The starting design was a nanobody that the model could not place with confidence on its target, the anti-sigma F factor antagonist from Bacillota. All structures and binding effects here were computed, not measured.

Target: MEIELKLVRKNLIVRLKGELDHHTASCFREEVEREFEKEIAQNLVLNLGELTFMDSSGLGVILGRYRRITEKGGKVVVTNMQPQVERLYSLSGLQKIIPHYRREEEALRNL

Starting nanobody: EVQLVESGGGVVQPGGSLRLSCVASRIISSIDLMAWYRQTPGNQRDWLATIFEGDFTAYADSVKGRFTVSRDNAKNTVYLQMNSLRPEDTALYYCRDLDTGYWGQGTLVTVSS

Structure prediction before any mutation:
Amino acid sequence: MEIELKLVRKNLIVRLKGELDHHTASCFREEVEREFEKEIAQNLVLNLGELTFMDSSGLGVILGRYRRITEKGGKVVVTNMQPQVERLYSLSGLQKIIPHYRREEEALRNL
Amino acid sequence: EVQLVESGGGVVQPGGSLRLSCVASRIISSIDLMAWYRQTPGNQRDWLATIFEGDFTAYADSVKGRFTVSRDNAKNTVYLQMNSLRPEDTALYYCRDLDTGYWGQGTLVTVSS
């Protein structure tokens, strides 16, 4: 799994490539936690455009980041989901809690 | 073969409580990603709550603070504790194993005013 990080004002944009599963979830969690420990980022924009697979561990780690960030007054949004990833996201009900958008630009407008 | 069995539904007064159970058969290898839904006649099933691996939970706004999902791995069972029930909570309640996609048969909850 490849992770790209970009800070735009208080918004941490995280772009994932590959798979978010049991094997990769802790790496994602650690990278995001490290950036938020710097106390600059408030919001998370999670771009899943190049994520080809996600399982229950991936859903769990996303929810865990959501809870930590919202406890501190931040927001979390997801963008660019491929159909197979979006199906699992929707079946879990997570889309009704964490909004999703087609593009990062659209997501940033709603923060 | 029946994969998931809900129980615990019944008739309660507004403000009352019920606990629903969802027992998974042995062909369900784990209950790591389980969800509860409800359905009223003529409508789609509405998502209510999910319990994830590691006991993380998520709730729909309509039930947050009133409903609690939990899991007992020893009994291969997921629960939905429903408090402060309202007439609009009247529905057929389903559990679902999101890894396999199996649904239970449903258990009816009626909240009469």

Residues are numbered sequentially along each chain, not by an antibody scheme. Every swap was in the binder and was judged against the reference, the best design up to that point.

Step 1 made the CDR3 swap L98N, and predicted affinity fell. A greasy side chain became a small polar amide, but neither version had a reliable pose, so contacts could not explain the loss. The start remained the reference.

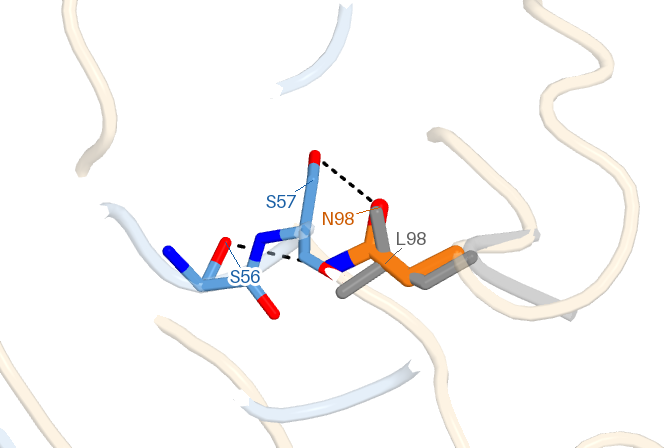
L98N near target S56 and S57, with the old binder laid onto the new pose, the old side chain gray, the new one orange and target residues blue. Only one of the repeated predictions is pictured each time, with dashes for its possible hydrogen bonds; the description keeps to bonds found in a majority of the models.

Step 2 tried L33V/T50R/F52V across CDR1 and CDR2, for a predicted loss. It shrank two hydrophobic side chains and added a long, charged one. The pose was still uncertain and no single swap could be blamed. All were dropped.

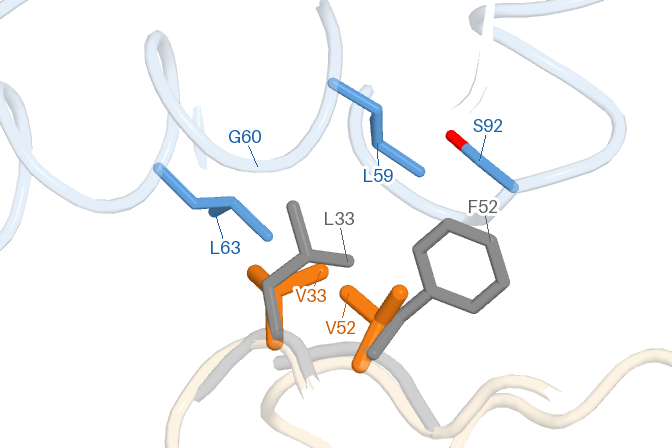
F52V and L33V with target L59, G60, L63 and S92, the old binder laid onto the new pose.

In step 3, D55Y/A58I/D99L, the modelled interaction got stronger, and a defined pose appeared. In CDR2, the new I58 lay against target L63, G93, L94 and I97, a largely hydrophobic patch that plausibly suited isoleucine better than a short alanine. L99 in CDR3 only grazed target L88, and Y55 held no lasting contact. Removing two negative charges may also have mattered, so the credit could not be divided. This design became the reference.

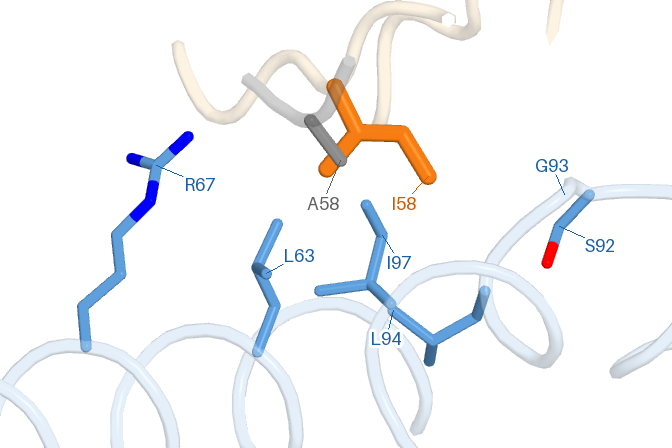
A58I with target L63, R67, S92, G93, L94 and I97.

Step 4, L33A/F52L/L98Y, brought a large predicted loss. In the reference, binder L33 rested on target S56, L59 and L88, F52 on target L59, L63 and S92, and L98 on target L91 and S92. Changing these leucine-facing residues together left no dependable pose, and the variant was discarded.

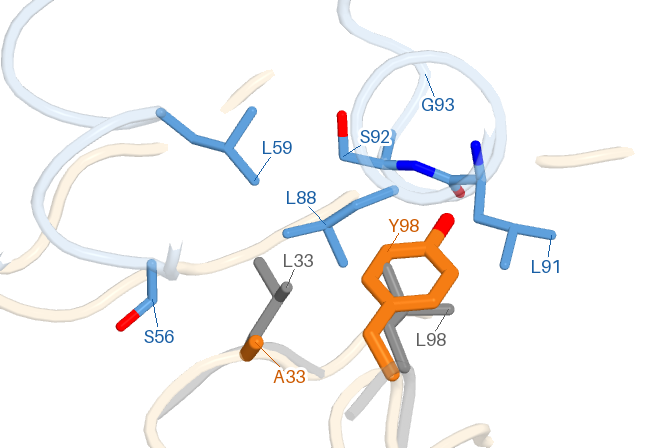
L98Y and L33A laid onto the earlier design's pose, with target S56, L59, L88, L91, S92 and G93.

With I58V/L98W/L99Y in step 5, predicted affinity dropped sharply. Valine offered less surface to the patch around target L63 and L94, while two bulky rings replaced the CDR3 leucines beside target L88 and L91. Either lost packing or crowding could have unsettled the pose, which became uncertain. The reference stood.

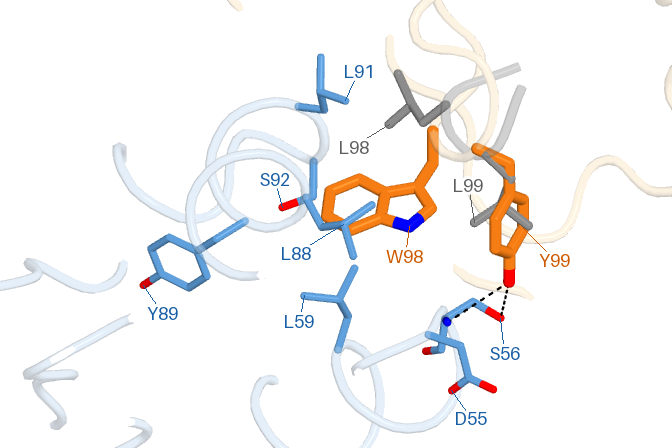
L98W and L99Y with target D55, S56, L59, L88, Y89, L91 and S92.

Step 6 introduced S29K in CDR1, and predicted affinity stayed about level. Neither serine nor lysine made steady contact with the target, so the added charge apparently had no partner. S29 was kept.

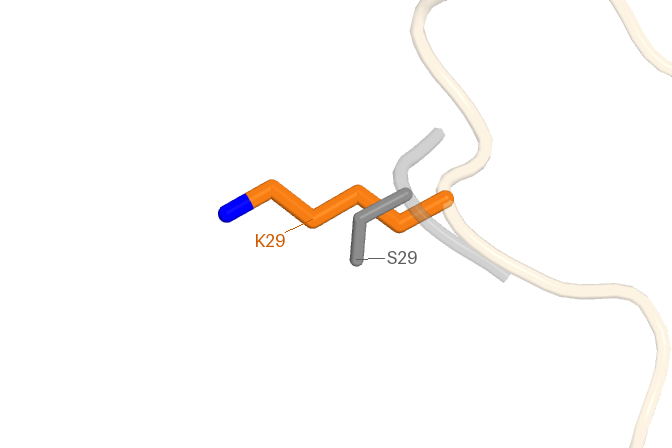
S29K, with no target residue close enough to be drawn.

Step 7 was L33F, which weakened the modelled interaction. Leucine had fitted against target S56, L59 and L88, whereas the phenylalanine variant had no clear placement. The ring was hydrophobic too, which suggested that size or shape mattered here as well. L33 stayed.

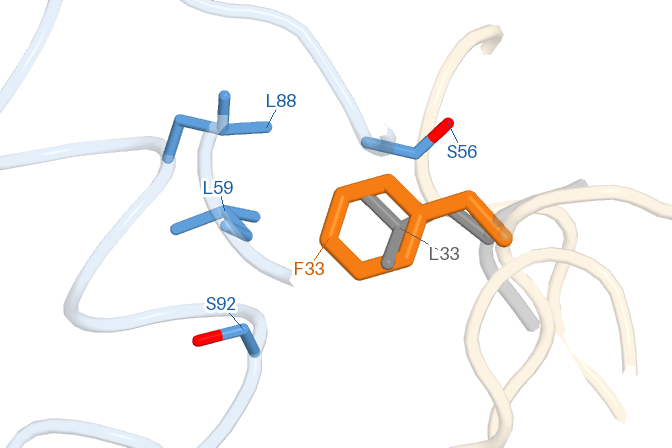
L33F with target S56, L59, L88 and S92.

L98Y alone, in step 8, gave a large predicted loss. The leucine's packing on target L91 and S92 gave way to an unresolved pose. This swap could therefore have accounted for step 4 by itself. Together with the asparagine and tryptophan variants, it suggested that this position preferred a medium-sized aliphatic side chain. L98 was retained.

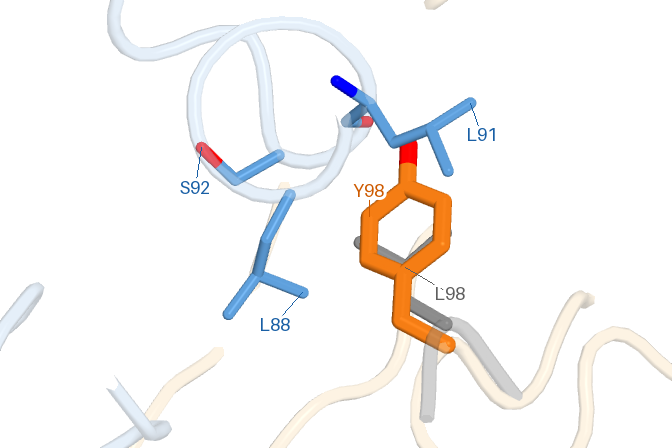
L98Y laid onto the earlier design's pose, with target L88, L91 and S92.

Step 9 combined D32N/L33F in CDR1, and predicted affinity went down. Binder D32 had only brushed target S56, next to the more closely packed L33, and the variant could not be placed reliably. Neutralizing the aspartate did not offset the loss already seen with L33F. Neither swap was kept.

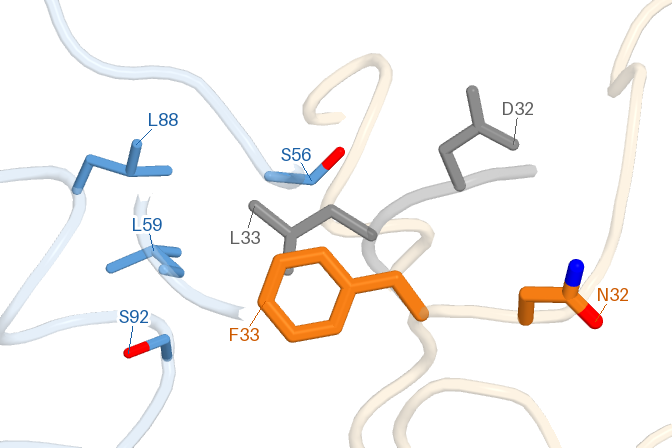
L33F and D32N with target S56, L59, L88 and S92.

In step 10, F52D made the modelled interaction much weaker. The phenylalanine had covered target L59, L63 and S92, and with aspartate the pose was no longer defined. A carboxylate beside two leucines would give up water without gaining a complementary charge, a likely reason for the loss. The swap was rejected.

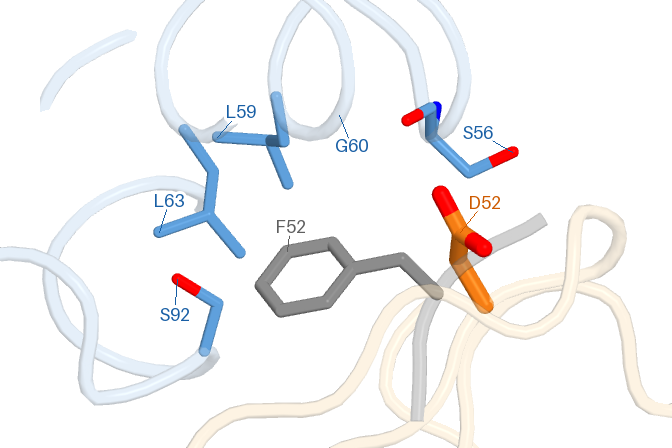
F52D laid onto the earlier design's pose, with target S56, L59, G60, L63 and S92.

Step 11, F52L, produced a predicted loss, milder than that of aspartate. Leucine kept the nonpolar character of the ring that had met target L59 and L63, yet gave no trustworthy pose. Hydrophobicity alone did not seem sufficient on this background, and the reference was unchanged.

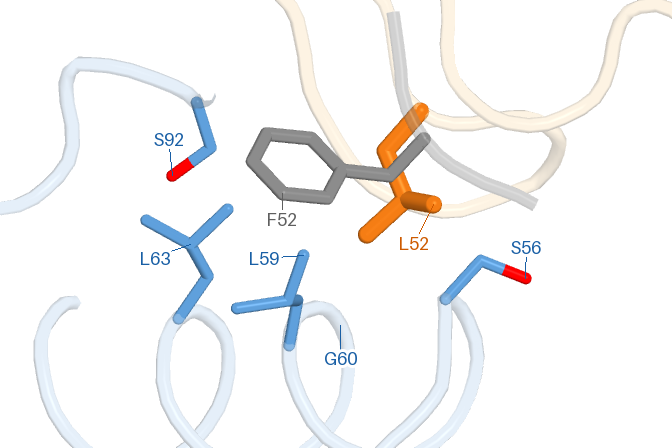
F52L with target S56, L59, G60, L63 and S92.

Predicted affinity fell steeply with L33R in step 12. A long, charged side chain replaced the leucine that sat against target S56, L59 and L88, and the pose became unreliable. Target D55 was nearby, but any attraction to it apparently did not make up for putting a charge among leucines. L33 was kept.

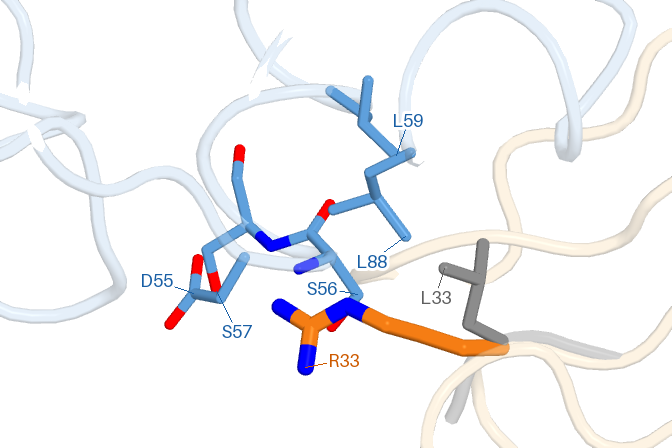
L33R laid onto the earlier design's pose, with target D55, S56, S57, L59 and L88.

Step 13 made R96G at the base of CDR3, for a large predicted gain. The arginine had only skimmed target L91, and glycine made no steady contact. The new contacts arose elsewhere: the backbones of binder D32 and E53 hydrogen-bonded to target S56, and framework W47 settled against target S92. Removing a bulky, charged side chain may have let the binder seat more closely, or let CDR3 relax. The variant became the reference.

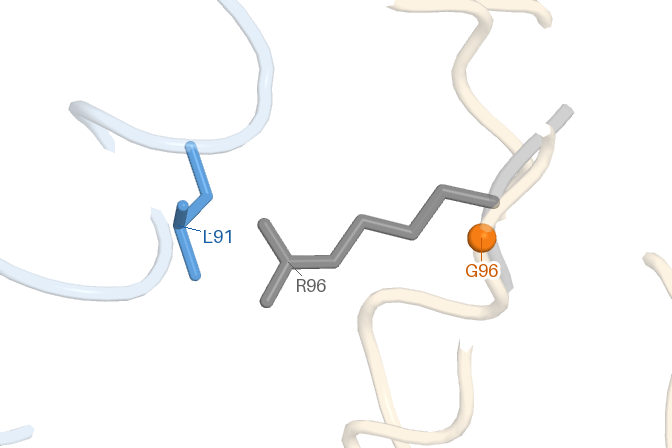
R96G with target L91.

With F52I in step 14, the modelled interaction became much stronger. The ring had lain on target L59, L63, S92 and L94, while isoleucine packed on target S56. Its neighbor E53 gained packing on target S56 and S57 and a side-chain hydrogen bond to S56. The backbone bonds from binder D32 and E53 to that serine were lost, as was the packing of binder L99 on target L88.

The contacts did not fully explain so large a gain, though a compact, beta-branched residue may have positioned CDR2 better. Leucine had been tried before R96G, and valine only alongside other swaps, so side-chain shape could not be separated from context. I52 was carried forward.

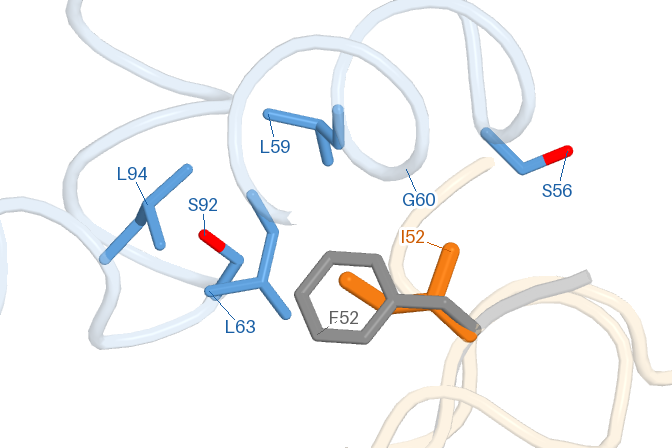
F52I with target S56, L59, G60, L63, S92 and L94.

Step 15 paired L33F/L99D and returned a predicted loss. This time F33 had a defined pose, adding target S56 and S92 to the leucine's contacts with L59 and L88. However, binder L99 had lightly touched target D55, S56 and L88, and D99 made no steady contact, perhaps repelled by the target's aspartate. Binder I52 also lost its packing on target S56, and E53 a hydrogen bond to target S57. Either swap could have been responsible, and both were dropped.

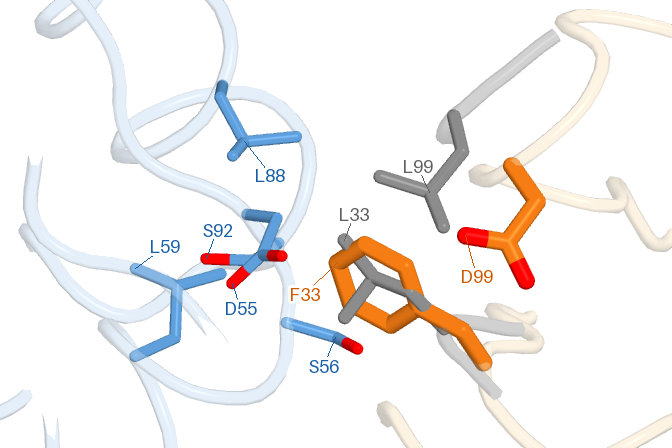
L33F and L99D with target D55, S56, L59, L88 and S92.

In step 16, Y59F/L99M raised predicted affinity. Binder Y59 had been at the edge of target I97, and F59 held no steady contact. M99 turned leucine's glancing contacts into packing on target F53, D55 and L88, plausibly because an unbranched, flexible side chain could reach further. Packing on target S56 passed from binder I52 to L33. Methionine offered the more visible explanation, but was not tested alone. Both swaps were kept.

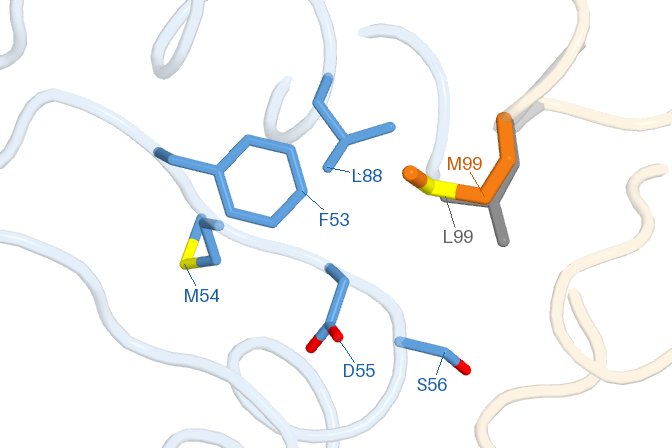
L99M with target F53, M54, D55, S56 and L88.

That design was the best overall. It carried F52I/D55Y/A58I/Y59F/R96G/D99M relative to the start, with a large predicted gain and a confidently modelled interface.

Final nanobody: EVQLVESGGGVVQPGGSLRLSCVASRIISSIDLMAWYRQTPGNQRDWLATIIEGYFTIFADSVKGRFTVSRDNAKNTVYLQMNSLRPEDTALYYCGDLMTGYWGQGTLVTVSS

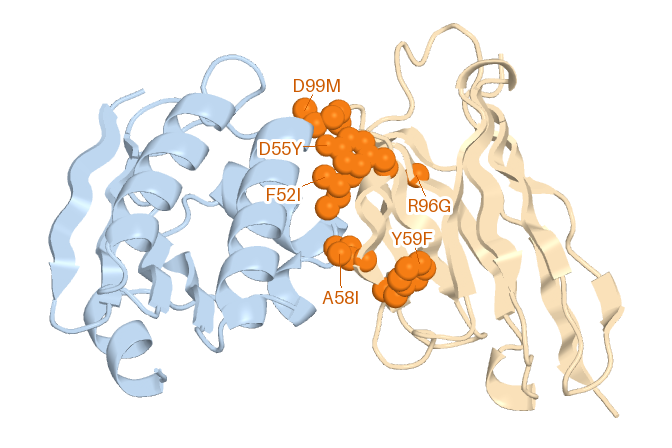
The whole final complex, with the target pale blue, the binder pale orange and the side chains that differ from the start as orange spheres.

For this target, the predictions favored nonpolar side chains of the right shape on a mostly helical, leucine-rich face. In the final model, binder L33 met target S56, L59 and L88, I52 met L59, and I58 met L63, L94 and I97. The ring of binder F56 covered target G60 and L63. From CDR3, L98 packed on target L91 and S92, and M99 reached target F53, D55 and L88.

Hydrogen bonds accompanied this packing. Target S56 bonded to the backbones of binder D32 and E53, target S57 to the E53 side chain, and target R67 to the backbone of binder T57. Binder Y37 bonded to the backbone of target L91, and W47 and T50 to that of S92, with W47 also lying on target S92, G93 and K96. Most of these polar partners were never varied alone, so their roles were inferred from the structure.

The predictions thus favored leucine at binder positions 33 and 98, glycine over arginine at 96 and, with that glycine present, isoleucine at 52. Isoleucine at 58 and methionine at 99 were supported only in combination with other swaps. The changes to avoid were arginine at 33, aspartate at 52, aromatic rings at 33 or 98, asparagine at 98 and, less certainly, aspartate at 99.